Biochemist: What is the target, and where is the site?

Structural biologist: It is an ASCH domain-containing protein from candidate-phyla bacteria. The site spans a helix, nearby loops and adjoining strands. All structures and binding effects here are computed predictions, not laboratory measurements.

Biochemist: The target sequence is: MDHVAILNKQWKIIPKLLNRQKTIESRWLKNRSAPWDRVRAGDVVYFKEAGEPVTLRAEVSGVEQYESLTSEKIKEIISLYGGEGKIFLNNPDNLDWFLPKRYCILIFIKNVSEIDPFHIDKLGYGTGAAWMCVGDINAVKKI

The starting antibody Fv is: VH: QVQLQQPGAEVVKPGASVRLSCKASGYTSTNSAMNWVKQRPGQGLEWIGNIFFYDDFVNHNEKFKSKATLTADTSSSTAYMQLSSLTSDDSAVYYCARHYGFSDLILYWGQGTTLTVSS VL: DVQMTQSPASLSVSVGETVTITCRASENILVYLAWYQQKQGKSPQLLVYAVSFLGAGVPSRFSGSGSGTQYSLKINSLQSEDFGSYYCQHISSIGTTFGSGTKLEIK

Folding the sequences together gives this model.
Amino acid sequence: MDHVAILNKQWKIIPKLLNRQKTIESRWLKNRSAPWDRVRAGDVVYFKEAGEPVTLRAEVSGVEQYESLTSEKIKEIISLYGGEGKIFLNNPDNLDWFLPKRYCILIFIKNVSEIDPFHIDKLGYGTGAAWMCVGDINAVKKI
Amino acid sequence: QVQLQQPGAEVVKPGASVRLSCKASGYTSTNSAMNWVKQRPGQGLEWIGNIFFYDDFVNHNEKFKSKATLTADTSSSTAYMQLSSLTSDDSAVYYCARHYGFSDLILYWGQGTTLTVSS
Amino acid sequence: DVQMTQSPASLSVSVGETVTITCRASENILVYLAWYQQKQGKSPQLLVYAVSFLGAGVPSRFSGSGSGTQYSLKINSLQSEDFGSYYCQHISSIGTTFGSGTKLEIK
Repeated sequence: MDHVAILNKQWKIIPKLLNRQKTIESRWLKNRSAPWDRVRAGDVVYFKEAGEPVTLRAEVSGVEQYESLTSEKIKEIISLYGGEGKIFLNNPDNLDWFLPKRYCILIFIKNVSEIDPFHIDKLGYGTGAAWMCVGDINAVKKI
Repeated sequence: QVQLQQPGAEVVKPGASVRLSCKASGYTSTNSAMNWVKQRPGQGLEWIGNIFFYDDFVNHNEKFKSKATLTADTSSSTAYMQLSSLTSDDSAVYYCARHYGFSDLILYWGQGTTLTVSS
Repeated sequence: DVQMTQSPASLSVSVGETVTITCRASENILVYLAWYQQKQGKSPQLLVYAVSFLGAGVPSRFSGSGSGTQYSLKINSLQSEDFGSYYCQHISSIGTTFGSGTKLEIK
């Protein structure tokens, strides 16, 4: 079970993954969509910045999913898991962005390593996808 | 039950080094860090740094970067802190402390090791 | 790194009084604040997390509040078991900081 996480280049997440500052990927959703119910411990995640090749690989060590989020629950999750460089990125004033979300997926990662870069084909996943449940990474690799 | 086991006391001479240990049990996450905290008699808590068991990645408080060396043995779930060039200022209680699950919230504390640096 | 300043440094109070301890951060720390209680001779114990959430088993006479750079811990109707030291903490995966501490003593 392979996945691709697409990162915002401006947040400089790649160095934070490599130095273990960032050990959690989160997805916050108004509606249930990928990767809800599609990521499990033992899955592999490949990381790329938008417009750049894949350069990192990691293993999923655990997953937590929350539905029917309230503002109190969102604040609790952010306090528990949101330390600088984990969930809550470099914009602490962005708390209001989370409040309308109804679903949260926390994806815990380990074994982050650099790999030989490769490009992917996002056809069939939408141009705005931030997480791709690809099954087999070789199915999306470009030659 | 999560438990962090530390020796109760260590007595060492000035100028020596000492290695303090902290054994974790009942804790299954390898992505979480072990933290070390210093408390001098009658003083507050100072964070020394942390170490991730899986890859031995270390974060230091800059104040302690040359004083403390953090290591870990994942197979025994044991973290170590070596303190070098000991002086009377190093006499303190040293706690290990660990997070709740995968969070940044420190919840579990050892009982502390009392280090006495004495001739 | 975030600097955490607590006040008062110590306080002499009687059972039944209401106490407020303050913690000031050098920068906005949002919800990334916890409070710990440390009784004499014991390890610190979690009291409050996410500014205002009580830890497991913590009595409702404790409450936390604040935002931005200013945070408070309030103890209503102080009990004899509440004497000890209190520390705020900036919750961080790197460079975490404890406040200077507040010692509560029996008057």

Structural biologist: Numbering is sequential along each chain. Binder residues carry VH or VL; the rest are the target's. Each mutant is built on and compared with the template, the best design so far.

Biochemist: The starting design has no reliable pose, so its contacts are unknown. With VL Tyr32→Arg in CDR-L1, would the predicted complex be more or less stable?

Structural biologist: Far more stable, and this becomes the template. The arginine lies against Ser79 and Gly82, hydrogen-bonding to the Gly82 backbone. Its long, positive side chain probably suits the exposed carbonyls at the helix end.

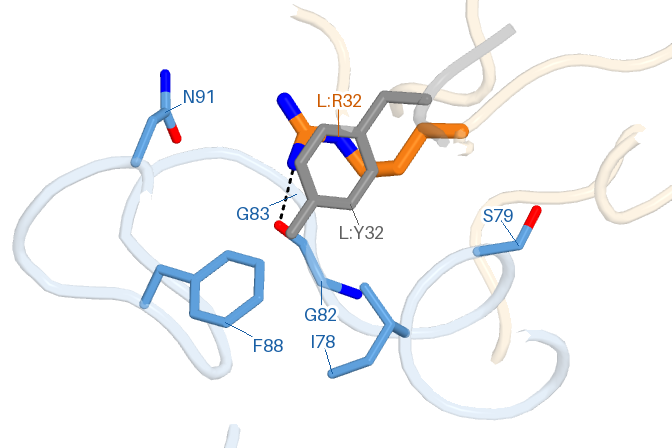
VL Tyr32→Arg near Ser79 and Gly82, with the old side chain gray, the new one orange and target residues blue. Each close-up shows one of several predicted models, with close polar atoms joined by dashes; the text goes by what most predictions agree on, which may be fewer bonds.

Biochemist: VH Ser103 in CDR-H3 contacts Leu80 and Tyr81; VL Phe53 in CDR-L2 rests on Glu72 and Glu76. My budget covers only predicted improvements. Does VH Ser103→Gly/VL Phe53→Leu qualify?

Structural biologist: It doesn't; predicted binding goes down. The glycine only grazes its partners, and the leucine keeps just Glu76. Both cover less surface, so either could be responsible.

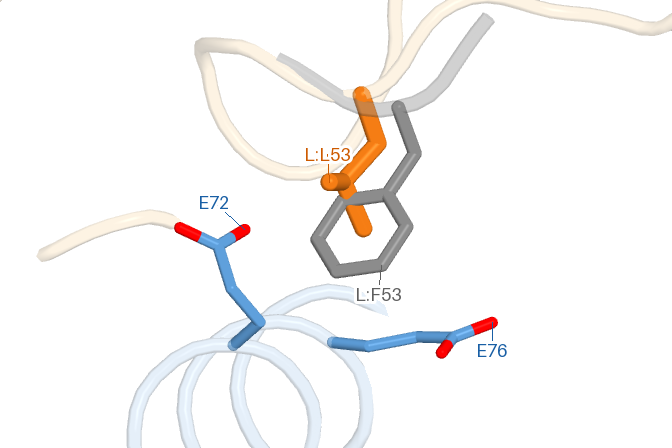
VL Phe53→Leu beside Glu72 and Glu76.

Biochemist: VH Phe102 in CDR-H3 sits against Phe108. Does VH Phe102→Leu retain less predicted affinity?

Structural biologist: No, about the same, so the template stays. Leucine also meets Phe108, suggesting this contact needs no aromatic ring.

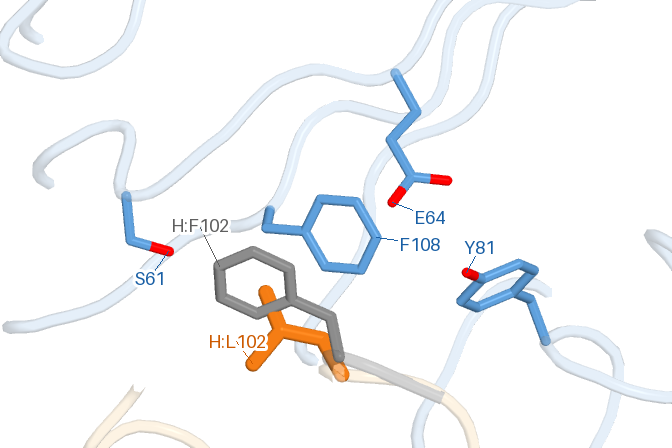
VH Phe102→Leu near Phe108 and Ser61.

Biochemist: VL Arg32 holds the helix end, while framework VL Tyr49 contacts Leu80 and hydrogen-bonds to Glu76. Can VL Arg32→Lys/VL Tyr49→Asn out-bind the template in the model?

Structural biologist: No, it falls far short, with no dependable pose. Lysine keeps the charge but lacks arginine's spread of hydrogen-bond donors, and asparagine is shorter than tyrosine. Either change might unseat the binder.

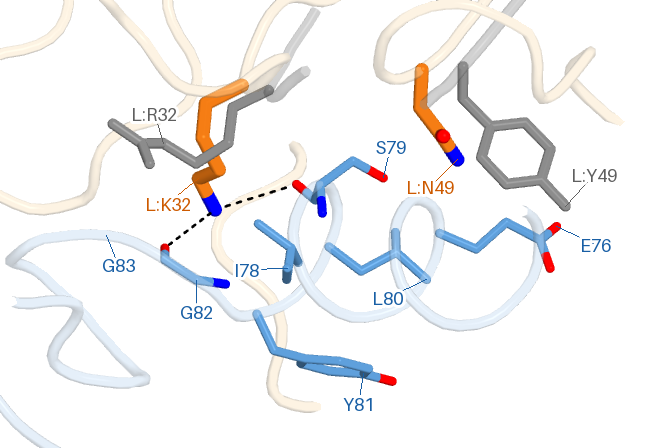
VL Arg32→Lys/VL Tyr49→Asn with Glu76, Leu80 and Gly82.

Biochemist: VL Val31 in CDR-L1 touches Ile78 and Ser79, its backbone hydrogen-bonding to Ser79. Does VL Val31→Ile strengthen the predicted hold?

Structural biologist: No, it gets weaker. The backbone bond survives, and packing shifts from Ile78 to Lys75. That small exchange doesn't clearly explain the loss.

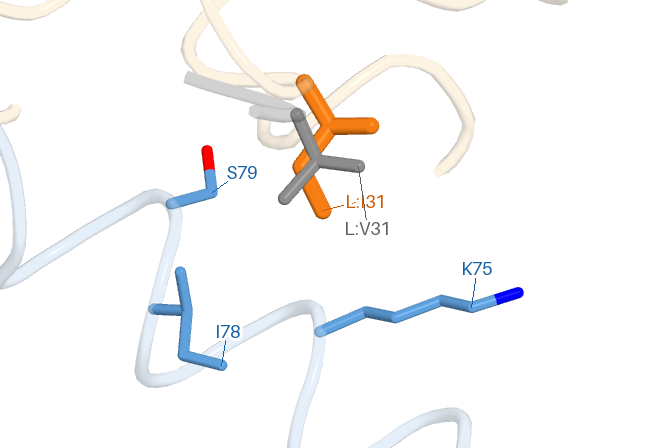
VL Val31→Ile beside Lys75, Ile78 and Ser79.

Biochemist: VH Asp55 in CDR-H2 forms a salt bridge with Arg20, and the backbone of VL Ala50 in CDR-L2 hydrogen-bonds to Ser79. Would VH Asp55→Tyr/VL Ala50→Pro be expected to raise or lower binding?

Structural biologist: Lower it greatly, most likely; no convincing pose remains. Tyrosine removes the charge, while proline lacks an amide hydrogen and constrains the backbone. Either could be costly.

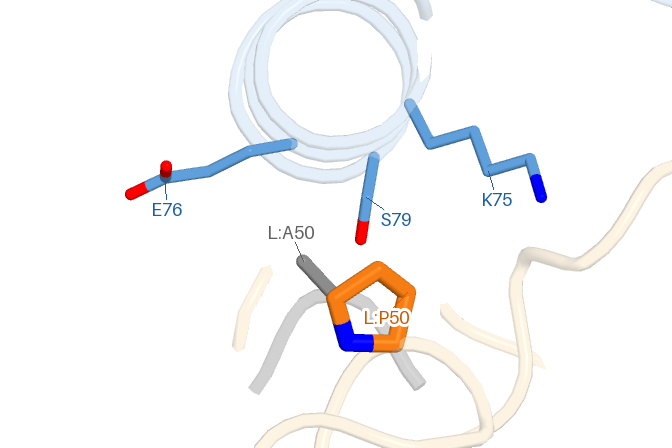
VL Ala50→Pro near Lys75, Glu76 and Ser79.

Biochemist: In CDR-H2, VH Phe52 has no consistent contact and VH Phe57 just brushes Asn19. With VH Phe52→Asp/VH Phe57→Tyr, is the modelled complex more or less stable?

Structural biologist: More stable, and both mutations enter the template. The tyrosine hydrogen-bonds to the Asn19 backbone and leans on Arg20. The aspartate has no persistent partner in this model, though its charge may complement Arg20. Their contributions can't be separated.

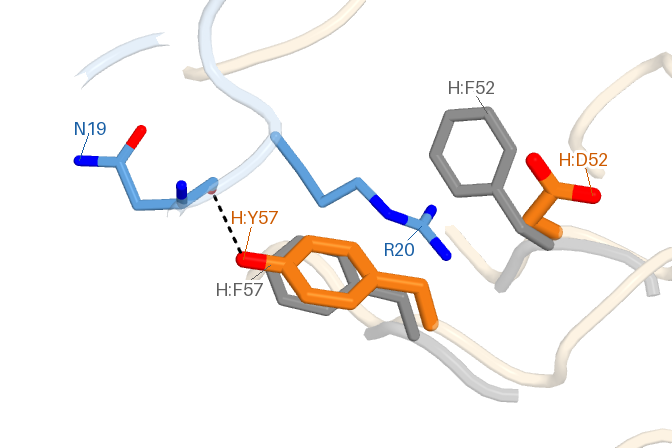
VH Phe52→Asp/VH Phe57→Tyr near Asn19 and Arg20.

Biochemist: VH Tyr54 in CDR-H2 lies on Lys110, and VL Ser93 in CDR-L3 hydrogen-bonds to the Glu84 backbone. Does VH Tyr54→Phe/VL Ser93→Ala earn a place in my budget?

Structural biologist: It doesn't; predicted binding is flat, so neither is kept. The phenylalanine contacts Asn111 instead, and the alanine bonds to Glu84 through its own backbone. Both hydroxyls appear dispensable.

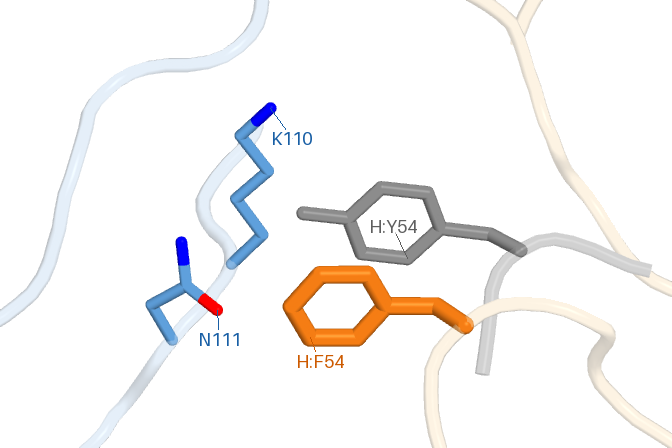
VH Tyr54→Phe beside Lys110 and Asn111.

Biochemist: VH Phe102 meets Phe108, and in this template VL Val31 touches Lys75 and Ile78, with its backbone bond to Ser79. Does VH Phe102→Arg/VL Val31→Tyr retain less predicted affinity?

Structural biologist: No, it holds more, and becomes the template. The arginine keeps Phe108 and adds hydrogen bonds to Ser61's side chain and backbone. The tyrosine keeps Lys75 and the Ser79 bond and reaches Leu95, which VL Leu30 gives up. Longer reach may help at either position.

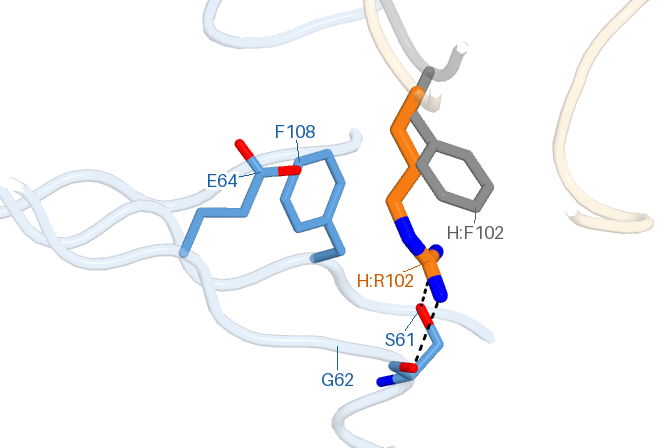
VH Phe102→Arg near Ser61, Glu64 and Phe108.

Biochemist: VH Ser103 sits against Leu80 and Tyr81, and VL Leu30 in CDR-L1 against Ile78 and Pro92. Is VH Ser103→Phe/VL Leu30→Met predicted to out-bind the template?

Structural biologist: No, it falls far short. Both keep their partners, the methionine adds Asp93, and VH Tyr54 bonds to Lys110. But VH Arg102 loses its Ser61 bonds and VL Tyr31 loses Leu95. The bulky ring may displace CDR-H3, though the methionine could contribute too.

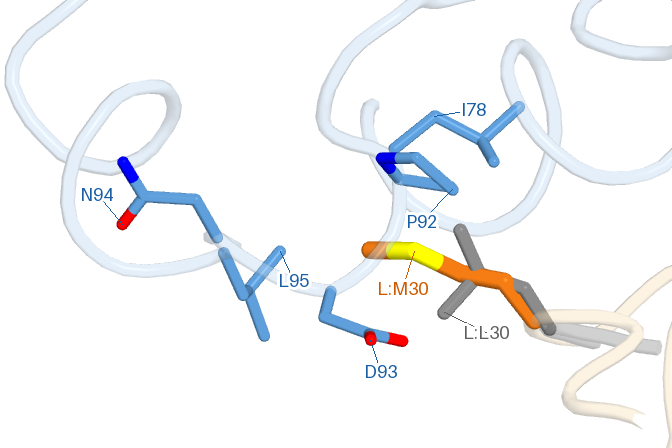
VL Leu30→Met near Ile78, Pro92 and Asp93.

Biochemist: VL Tyr31 packs against Lys75 and Leu95, and VL Tyr49 against Glu76 and Leu80. Does VL Tyr31→Trp/VL Tyr49→Glu strengthen predicted binding?

Structural biologist: No, it stays roughly where it was, as does the template. Tryptophan adds Ile78, whereas glutamate forfeits the tyrosine's contacts and puts negative charge beside Glu76. A gain may be offsetting a loss.

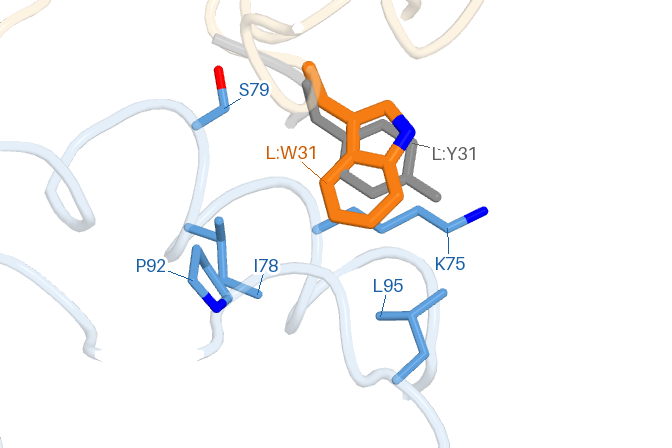
VL Tyr31→Trp among Lys75, Ile78 and Leu95.

Biochemist: VH Leu105 in CDR-H3 and VL Tyr49 both contact Leu80. Would VH Leu105→Gln/VL Tyr49→Leu be expected to raise or lower binding?

Structural biologist: Lower it sharply, most likely. Both replacements only skim Leu80, and the hydrogen bond to Glu76 disappears. VH Arg102 trades Ser61 for a salt bridge with Glu64, and VL Ser93 loses its Glu84 bond. Uncovering hydrophobic Leu80 from two sides plausibly loosens the interface.

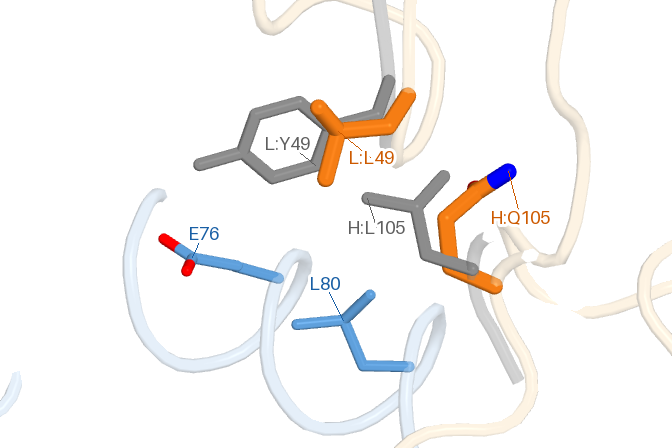
VH Leu105→Gln/VL Tyr49→Leu beside Glu76 and Leu80.

Biochemist: VH Ser103 and VL Tyr49 share Leu80, and also touch Tyr81 and Glu76 respectively. With VH Ser103→Ile/VL Tyr49→Trp, is the computed complex more or less stable?

Structural biologist: Far less stable. Their packing persists, but hydrogen bonds vanish from VL position 49 to Glu76, VH Arg102 to Ser61 and VL Asn28 to Asp93. Both mutants enlarging VH Ser103 lose the Ser61 bonds, hinting at crowding, although neither isolates it.

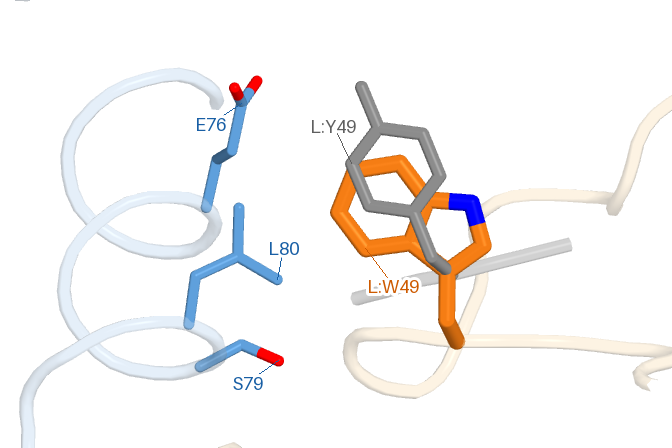
VL Tyr49→Trp beside Glu76, Ser79 and Leu80.

Biochemist: VL Ser92 in CDR-L3 has no regular partner. Does VL Ser92→Asp qualify as a predicted improvement?

Structural biologist: It doesn't; modelled binding is flat, and it isn't kept. The aspartate hardly reaches Glu84, suggesting a peripheral position. VL Asn28 loses Asp93 and VL Phe53 loses Glu72, without evident cost.

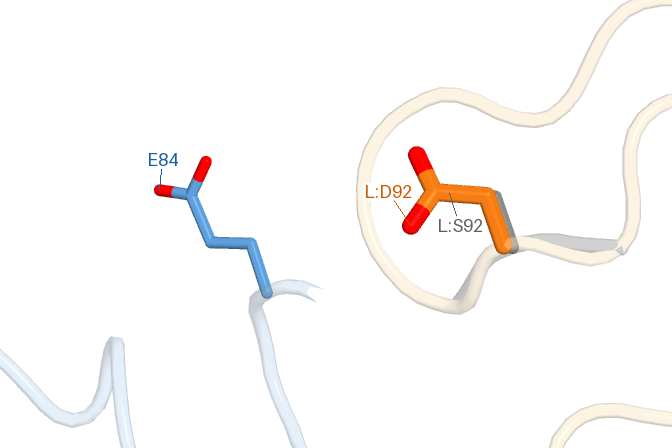
VL Ser92→Asp near Glu84.

Biochemist: VL Leu30 rests on Ile78 and Pro92, and VL Tyr49 on Glu76 and Leu80. Does VL Leu30→Arg/VL Tyr49→Gly retain less predicted affinity?

Structural biologist: Yes, far less. The arginine keeps only Pro92, the glycine has no stable contact, and VL Phe53 leaves both glutamates. VL Arg32 gains bonds to the Ile78 and Ser79 backbones, but these apparently can't make up for the lost packing.

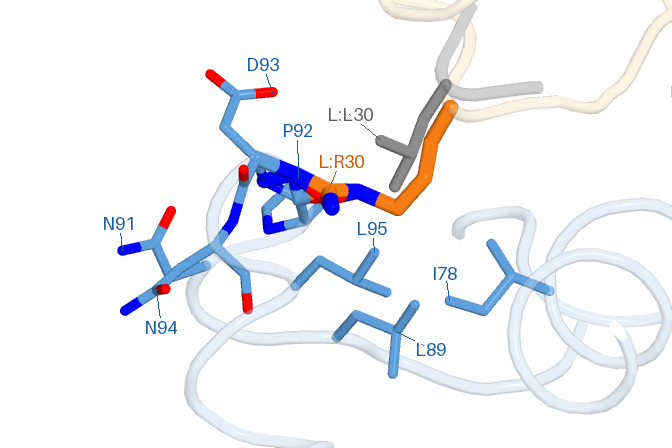
VL Leu30→Arg near Ile78, Pro92 and Leu95.

Biochemist: Which design is best overall?

Structural biologist: The one carrying VH Phe52→Asp/VH Phe57→Tyr/VH Phe102→Arg/VL Val31→Tyr/VL Tyr32→Arg. It has a confident interface and is predicted to bind far better than the start. Its sequence is: VH: QVQLQQPGAEVVKPGASVRLSCKASGYTSTNSAMNWVKQRPGQGLEWIGNIDFYDDYVNHNEKFKSKATLTADTSSSTAYMQLSSLTSDDSAVYYCARHYGRSDLILYWGQGTTLTVSS VL: DVQMTQSPASLSVSVGETVTITCRASENILYRLAWYQQKQGKSPQLLVYAVSFLGAGVPSRFSGSGSGTQYSLKINSLQSEDFGSYYCQHISSIGTTFGSGTKLEIK

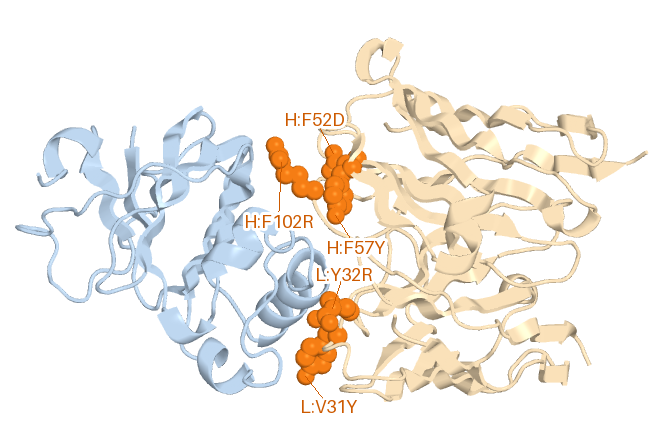
The final complex, with the target pale blue, the binder pale orange and side chains differing from the start as orange spheres.

Biochemist: What does this target want from a binder?

Structural biologist: The predictions favor arginine at VL 32 against the helix end, the only gain traced to a single mutation. Along the helix they favor an aromatic at VL 31, leucines at VL 30 and VH 105, and rings at VL 49 and VL 53. In CDR-H3, they favor arginine at VH 102 reaching Ser61 and a small serine at VH 103, while VH Asp104 pairs with Lys86. In the final model, VH Asp52 and VH Asp55 both form salt bridges with Arg20, with VH Tyr57 alongside.

They argue against isoleucine at VL 31 and, less certainly because those mutations came in pairs, against bulk or glycine at VH 103, proline at VL 50, losing the VH Asp55 charge, and stripping the packing around Leu80.